The target is ADP-ribosyl-(dinitrogen reductase) hydrolase from Pseudomonadota, possibly one domain of it: MKNLITSQSVLDHIWEKHQLRRVDVEECFLNHFESKYIEDDRTKNKTNPPTYWFISENHQSVRLKVACVFKDGHVYLKTAYPPNEVELSIYNNSK
The starting binder is a nanobody, numbered here sequentially from its first residue: QVQLQESGGGLVQAGGSLRLSCAASRSIDNLLHMNWYRQPPGMQRELVATIITGDLTKYADSVKGRFTISRDRARNTVYLQMNSLKPEDTGVYYCNARVFSPRLGRLVDYWGQGTQVTVSS

In silico complex, binder last:
Amino acid sequence: MKNLITSQSVLDHIWEKHQLRRVDVEECFLNHFESKYIEDDRTKNKTNPPTYWFISENHQSVRLKVACVFKDGHVYLKTAYPPNEVELSIYNNSK
Amino acid sequence: QVQLQESGGGLVQAGGSLRLSCAASRSIDNLLHMNWYRQPPGMQRELVATIITGDLTKYADSVKGRFTISRDRARNTVYLQMNSLKPEDTGVYYCNARVFSPRLGRLVDYWGQGTQVTVSS
Repeated sequence: MKNLITSQSVLDHIWEKHQLRRVDVEECFLNHFESKYIEDDRTKNKTNPPTYWFISENHQSVRLKVACVFKDGHVYLKTAYPPNEVELSIYNNSK
Repeated sequence: QVQLQESGGGLVQAGGSLRLSCAASRSIDNLLHMNWYRQPPGMQRELVATIITGDLTKYADSVKGRFTISRDRARNTVYLQMNSLKPEDTGVYYCNARVFSPRLGRLVDYWGQGTQVTVSS
């Protein structure tokens, strides 16, 4: 995914904490057909441009939350990890 | 805004091949997804194939091994190579692009007008 931009520090973090690689994130984008994105608008985490997140699966059917920023036709990865039950509920009940 | 133009549809006998094209009015490198959908007669539109930037692809089970989605970045064009065609593949084929709109804070879909594919037995 050429327009997916990520730093080495983000890649190191998702590997160290969750055993996830860039390809897992790319598969999540590929599999995200419903195209639902949720803005992270919590006061402590508010960013400019805004951070958005979604829930999808990699090709091993592992359910993953992906957080990113959209800027200038690029997608900047912020993090990825298996969602908890609260995050699943928020995602499933969102428009 | 993105304008999409499909071409390459037609009548073909079972076992034959067609190549569909979708020309985009803007660079396809900045789109999240480029997709092919089809609508069989009297049925709902269904996803056939998807490609993201970086050339990762996904296919409906019914077309795996027979259809290939690809792109030509220089021409801003996405292709669907359809081999070993069956009468069940008959339908209108639509090109779709999904673009994140910063103004709206969501993905926006753009659709082509469709191209007819008819596979006779």
Every structure and every outcome below is computed; what is given is a predicted change in binding, and nothing has been measured.

The first candidate carries serine in place of Thr50, at the start of the binder's CDR2. Thr50 packs against the target's Leu30, on a helix, and Phe33, in the loop that follows. The swap is predicted to be deleterious, so the working design stays as it was. The model gives no trustworthy placement for Ser50, so its contacts can't be read. A likely reason is size: serine lacks threonine's methyl group and has less to offer two greasy neighbors.

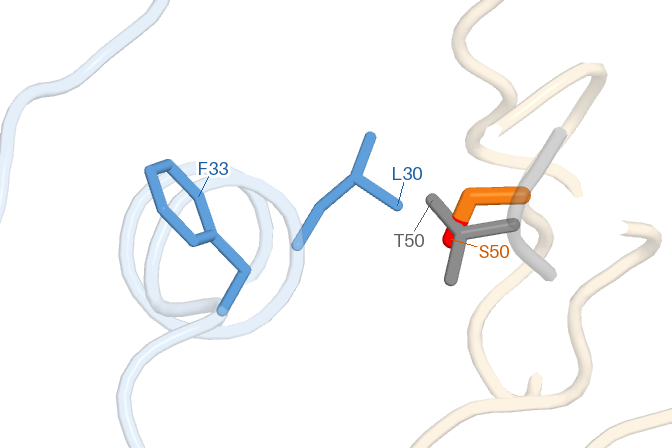
Serine (orange) in place of Thr50 (gray) on the binder, with the target's Leu30 and Phe33 in blue. In every panel, a dashed line is a polar contact in that particular model; the text follows the consensus of the predictions, so the two can differ.

The next candidate has tyrosine in place of Thr53, further along CDR2. Thr53 shares a backbone-to-backbone hydrogen bond with the target's Met1 and packs against Asn3, both in the loop at the target's start. This swap, too, is predicted to be deleterious, and the working design is unchanged. Where Tyr53 would sit is unclear. Its large ring may simply be hard to fit where a small side chain was.

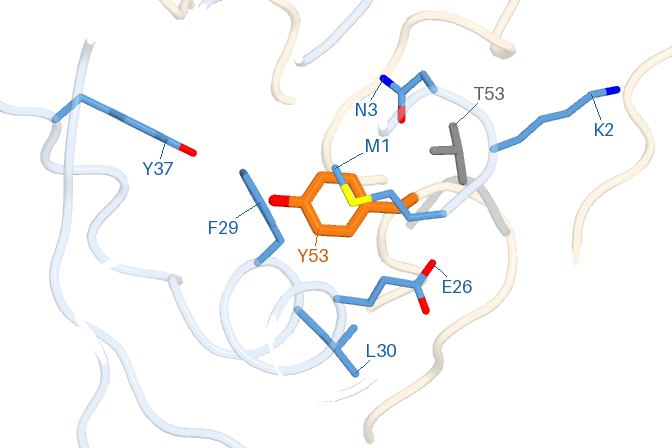
Tyrosine in place of Thr53, laid onto the earlier design's pose, near the target's Met1, Lys2, Asn3 and Phe29.

Now isoleucine takes the place of Lys58, near the end of CDR2. Lys58 does two jobs: its chain packs against the target's Leu30 and Phe33, and it hydrogen-bonds with Asn31 at the end of the helix. The candidate is predicted to be strongly deleterious and is not carried forward. No reliable contacts are available for Ile58. Still, isoleucine is greasy and uncharged, and it cannot make a side-chain hydrogen bond, so the link to Asn31 is probably what is missed.

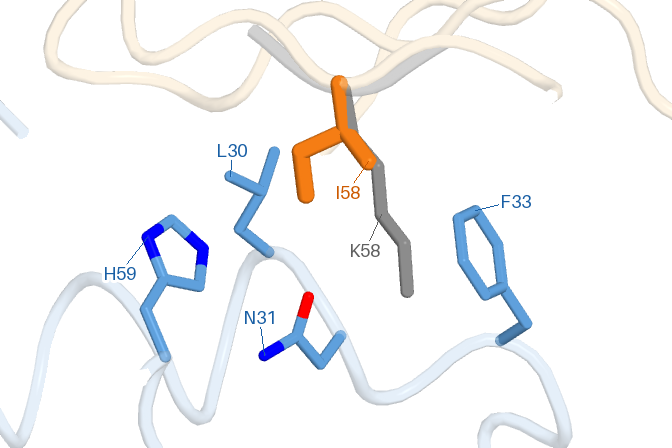
Isoleucine in place of Lys58, laid onto the earlier design's pose, near the target's Leu30, Asn31 and Phe33.

Position 53 comes up again, this time with leucine in place of Thr53, the residue that meets Met1 and Asn3. The swap is predicted to be neutral, and the working design keeps its threonine. Here the model shows the binder shifting on the target. Leu53 packs against Met1, Phe29 and Val75, and its own backbone hydrogen-bonds to Asn3. Elsewhere, the binder's Leu32 and His33 pick up contacts with Tyr37 and Ser35, while His33 loses its hydrogen bond to the backbone of Phe29, Ile52 loses Met1 and Leu56 loses Glu26. The gains and losses seem roughly to cancel.

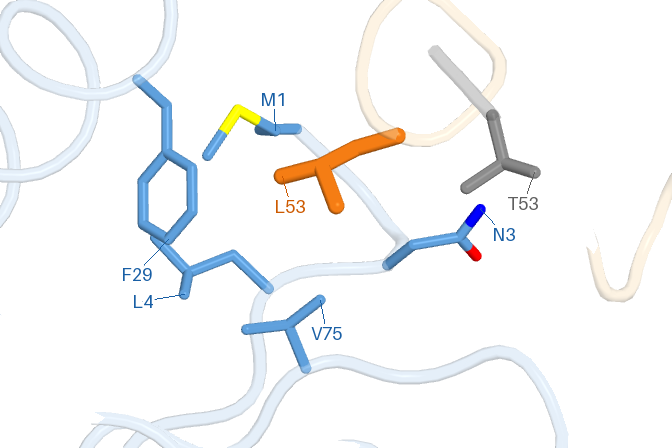
Leucine in place of Thr53, with the old binder laid onto the new pose, near the target's Met1, Asn3, Phe29 and Val75.

Methionine in place of Ile52 is the next swap. Ile52 sits in the middle of CDR2 and packs against the target's Met1 and Leu30. The result is predicted to be deleterious, and isoleucine stays. The modelled position of Met52 is too uncertain to interpret. Both side chains are greasy, so polarity is not the issue; methionine's longer, more flexible chain may pack less well.

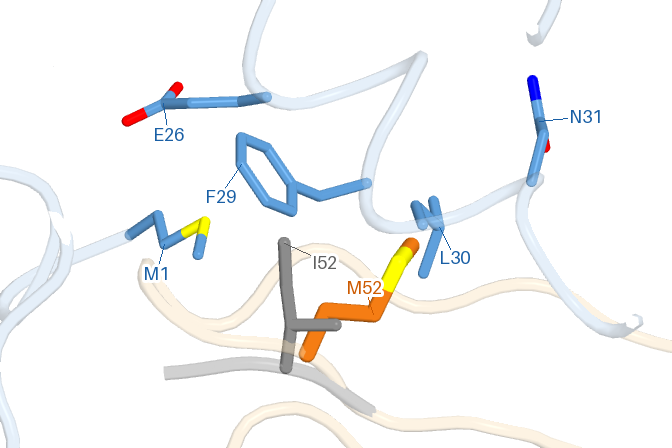
Methionine in place of Ile52, laid onto the earlier design's pose, near the target's Met1, Phe29 and Leu30.

In CDR3, a candidate has phenylalanine in place of Leu107, which packs against the target's Ser35 and Tyr37, in a loop. It is predicted to be deleterious, so Leu107 remains in the working design. The model does not settle on a dependable place for Phe107. Perhaps the bulkier ring does not fit as well as leucine.

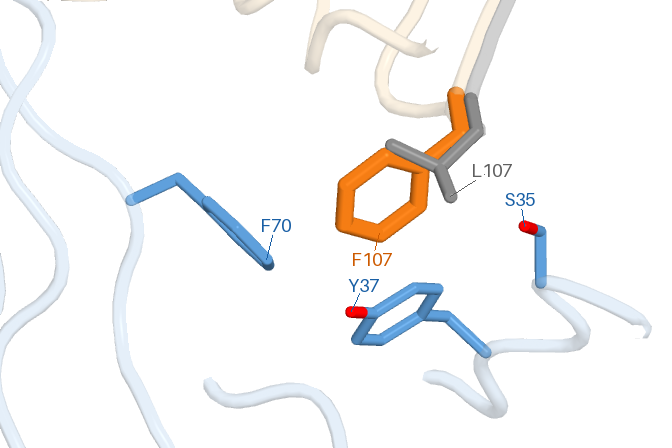
Phenylalanine in place of Leu107, laid onto the earlier design's pose, near the target's Ser35 and Tyr37.

Two swaps in CDR2 come together next: glutamine in place of Thr53 and tryptophan in place of Thr57. Thr53 has its backbone bond to Met1 and its packing on Asn3, while Thr57 only grazes the target's Leu30. The pair is predicted to be deleterious, and neither swap is kept. Neither new side chain is placed with confidence, and since they were tried together, the harm can't be assigned to one of them. Added bulk at both positions is a possible cause.

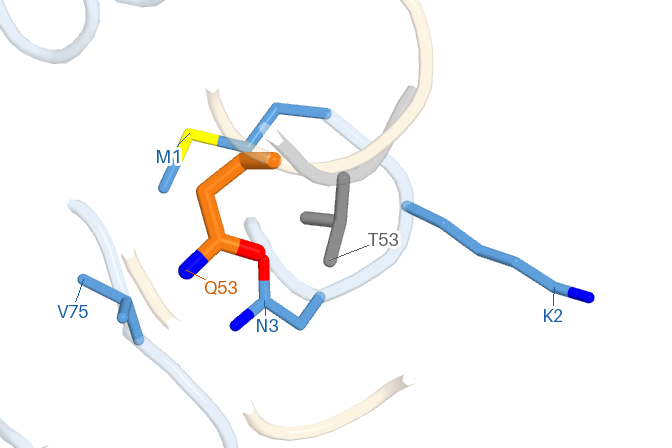
Glutamine in place of Thr53, laid onto the earlier design's pose, near the target's Met1, Lys2, Asn3 and Val75.

In CDR1, tyrosine now stands in place of Leu32, which has only slight contact with the target's Met1, Asn3, Tyr37 and Val75. Despite those light contacts, the swap is predicted to be strongly deleterious, and the working design keeps leucine. Tyr32 has no believable placement in the model, and the old contacts alone don't explain so large an effect. One possibility is that a larger, more polar side chain is poorly accommodated here.

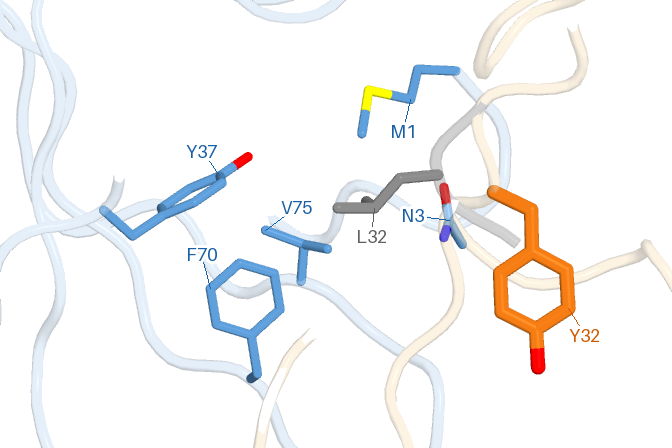
Tyrosine in place of Leu32, laid onto the earlier design's pose, near the target's Met1, Asn3, Tyr37 and Val75.

Leucine in place of Phe100 follows, in CDR3. Phe100 packs against Tyr52 and Phe70, two aromatic residues on the target's strands. The candidate is predicted to be deleterious, and Phe100 stays. The contacts of Leu100 can't be read with confidence, but leucine has no aromatic ring to set against those two, which may be what costs it.

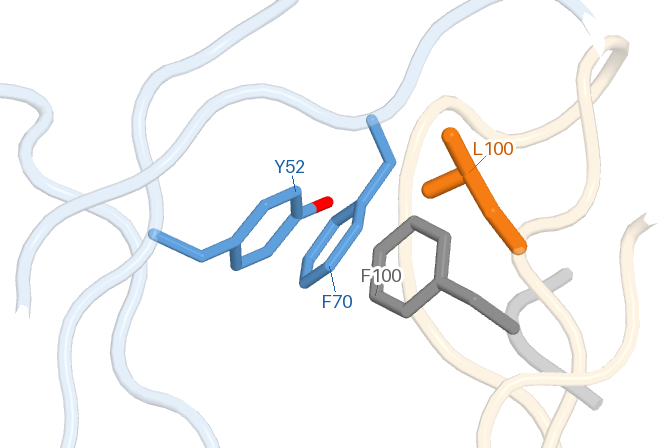
Leucine in place of Phe100, near the target's Tyr52 and Phe70.

The next candidate again joins two swaps: tyrosine in place of His33 in CDR1, and serine in place of Thr53 in CDR2. His33 hydrogen-bonds to the backbone of the target's Phe29, and Thr53 meets Met1 and Asn3 as before. Together they are predicted to be beneficial, and both are carried forward. Tyr33 keeps the hydrogen bond and also packs against the ring of Phe29; Ser53 packs against Met1 and Asn3, though its backbone bond to Met1 is gone. Lys58 loses its packing on Phe33. The added aromatic contact is a plausible source of the gain, but this candidate can't separate the two swaps.

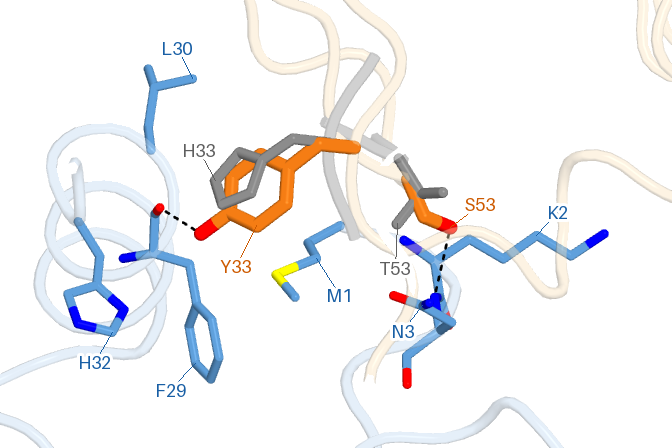
Tyrosine in place of His33 and serine in place of Thr53, near the target's Met1, Asn3 and Phe29.

With Tyr33 and Ser53 now in the working design, threonine is tried in place of Tyr33, the residue that both hydrogen-bonds to the backbone of Phe29 and packs against it. The swap is predicted to be deleterious, and Tyr33 is retained. Thr33 makes no steady contact with the target, and the binder's Arg98 also loses its hydrogen bond to Ser35. Threonine is probably too small, and it lacks the ring that met Phe29.

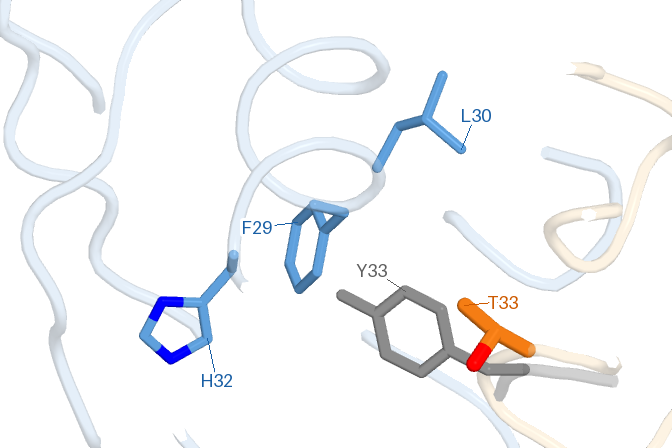
Threonine in place of Tyr33, near the target's Phe29, Leu30 and His32.

Another pair follows: asparagine in place of Lys58 and leucine in place of Phe100. In the current working design, Lys58 packs against Leu30 and hydrogen-bonds with Asn31, while Phe100 packs against Tyr37, Tyr52 and Phe70. The combination is predicted to be strongly deleterious, and both original residues stay. Neither replacement has a clear modelled position. Leucine at 100 was also unfavorable by itself; asparagine, shorter than lysine and uncharged, may add to the loss, though its share is not isolated.

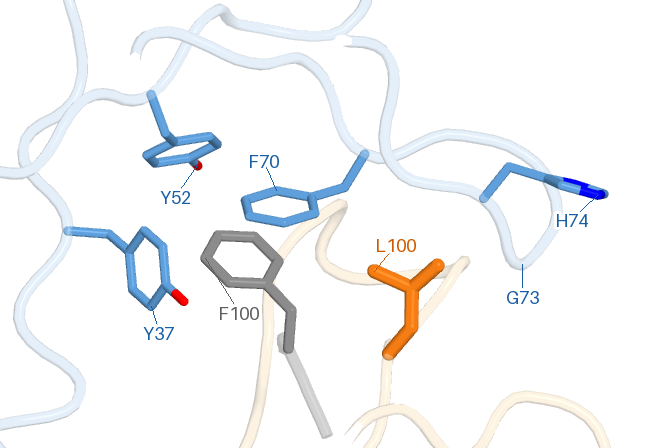
Leucine in place of Phe100, near the target's Tyr37, Tyr52 and Phe70.

Back in the middle of CDR2, leucine takes the place of Ile52, which packs against Met1 and Leu30. This swap is predicted to be beneficial, and Leu52 joins the working design. It holds both old contacts and adds packing on Phe29, while Lys58 loses its packing on Leu30. Leucine is as greasy as isoleucine but branched differently, and that shape seems to suit this patch better.

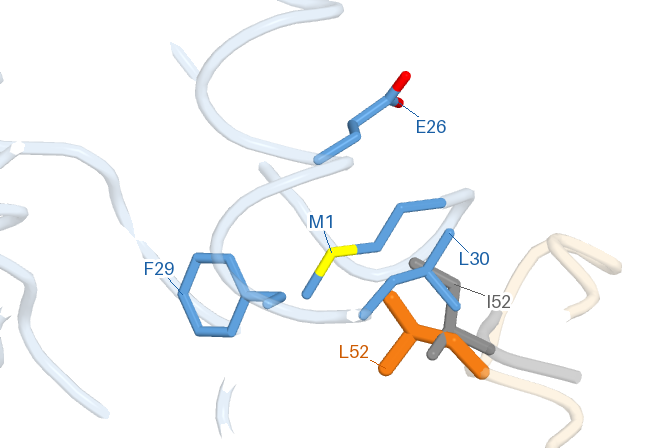
Leucine in place of Ile52, near the target's Met1, Phe29 and Leu30.

Alanine in place of Leu31, in CDR1, is next. Leu31 has no steady contact with the target. The swap is predicted to be beneficial, and Ala31 is carried forward. Ala31 makes no steady contact either, so any help must be indirect. The neighboring Leu32 gains packing on Phe29, and the binder's Arg71 no longer sits close to the like-charged Lys2. Either change could contribute, but the contacts don't settle the cause.

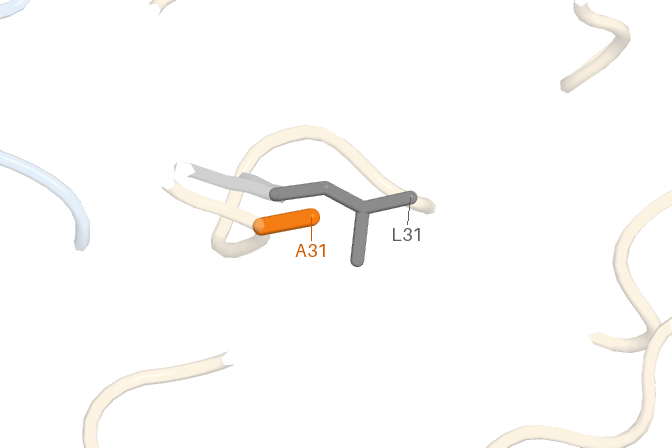
Alanine in place of Leu31, with no target residue close enough to be drawn.

Two CDR2 swaps are then combined: threonine in place of Ser53 and aspartate in place of Lys58. Ser53 packs against Met1 and Asn3 and hydrogen-bonds to the backbone of Lys2 and Asn3; Lys58 hydrogen-bonds with Asn31 and packs against Phe33. The candidate is predicted to be strongly deleterious, and neither swap is kept. Thr53 holds on to Asn3, by packing and a hydrogen bond, but loses the rest, and Asp58 only brushes Leu30. Replacing a long, positive side chain with a short, negative one probably hurts, although the shared result leaves threonine's part open.

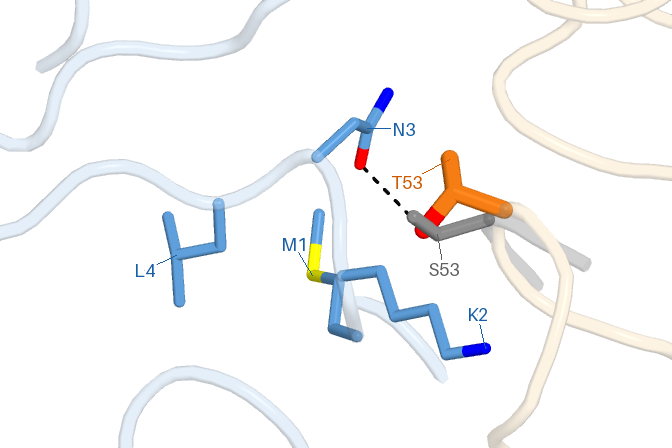
Threonine in place of Ser53, near the target's Met1, Lys2 and Asn3.

Next, aspartate stands in place of Leu52 and serine in place of Thr57. Leu52 packs against Met1, Phe29 and Leu30, while Thr57 only grazes Leu30. The pair is predicted to be strongly deleterious, and the working design keeps Leu52 and Thr57. The binder shifts: Asp52 packs on Lys2 and Asn3 and hydrogen-bonds to their backbone, and Leu32 finds new contacts with Asn3, Phe70 and Gly73. Yet Tyr33 and Leu32 lose Phe29, and Ser57 makes no steady contact. The likely problem is a charged group where a greasy one was, though the pair was tested only together.

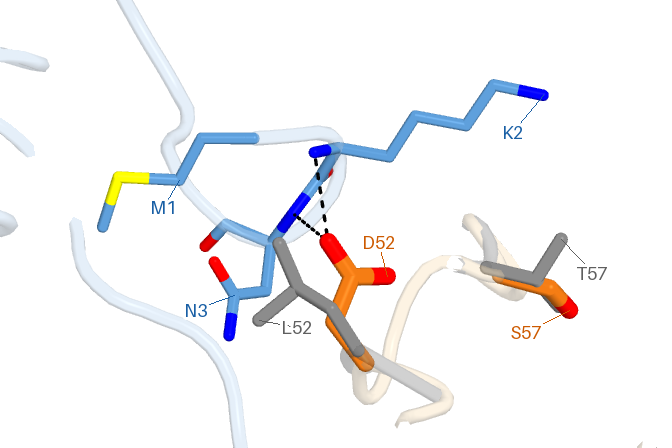
Aspartate in place of Leu52 and serine in place of Thr57, with the old binder laid onto the new pose, near the target's Met1, Lys2 and Asn3.

Tyrosine now enters at two places, in place of Asn30 in CDR1 and in place of Phe100 in CDR3. Asn30 lightly touches the target's Asp72 and Gly73, in a loop; Phe100 packs against Tyr37, Tyr52 and Phe70. The candidate is predicted to be strongly deleterious, and both swaps are dropped. Tyr30 does pack on Asp72 and Gly73, while Tyr100 keeps Tyr52 and Phe70 but loses Tyr37. These contacts don't account for so large an effect. The hydroxyl that tyrosine adds among greasy neighbors at position 100 may matter, but the two swaps can't be told apart.

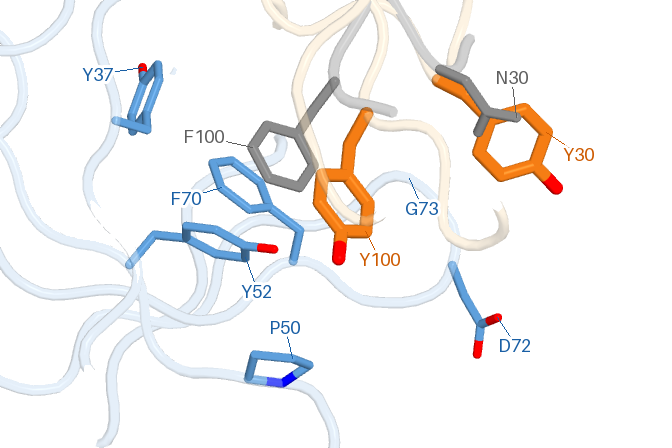
Tyrosine in place of Asn30 and in place of Phe100, near the target's Tyr37, Tyr52, Phe70, Asp72 and Gly73.

The best design overall is therefore the working design with alanine at 31, tyrosine at 33, leucine at 52 and serine at 53. It is predicted to be strongly beneficial relative to the starting binder, with moderate confidence in its modelled interface: QVQLQESGGGLVQAGGSLRLSCAASRSIDNALYMNWYRQPPGMQRELVATILSGDLTKYADSVKGRFTISRDRARNTVYLQMNSLKPEDTGVYYCNARVFSPRLGRLVDYWGQGTQVTVSS

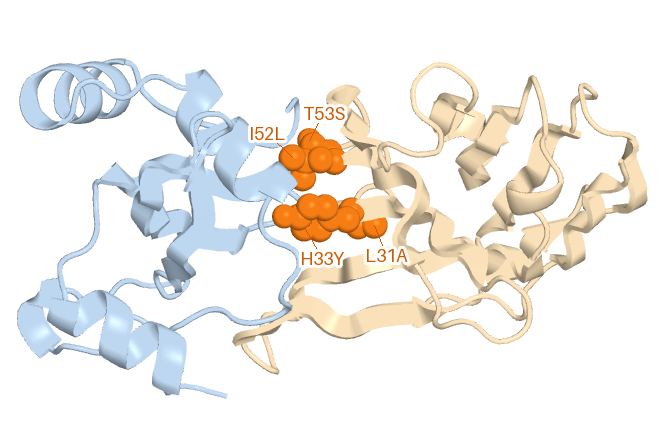
The whole complex, with the target in pale blue, the binder in pale orange and the side chains that differ from the start as orange spheres.

What this target wants, as far as the predictions go, is a binder that covers the greasy side of its helix around Phe29 and Leu30 while holding the loop at its start. Position 33 favors an aromatic side chain that can also hydrogen-bond, as tyrosine does with Phe29; threonine is too little. Position 52 favors leucine over isoleucine, with methionine worse and a charge probably worse still. Position 53 seems to favor a small, polar residue such as serine near Met1, Lys2 and Asn3, though serine arrived alongside Tyr33; leucine is tolerated, tyrosine is not.

Position 58 favors lysine, which reaches Asn31. Isoleucine fails there alone, and asparagine and aspartate fail in company. Position 100 favors phenylalanine against the target's aromatic residues; leucine is unfavorable, and tyrosine is doubtful. Leucine is preferred over phenylalanine at 107 and over tyrosine at 32, and threonine over serine at 50. Position 31 shows that a residue without target contact can still matter, with alanine favored over leucine. Asp55, which hydrogen-bonds to the backbone of Met1 and Lys2, and Leu47, which packs on Phe33, were never varied, so their importance is only suggested by their contacts. The main things to avoid are losing lysine at 58, placing charge in the greasy patch at 52, and assuming that a bigger side chain or an extra contact means better predicted binding.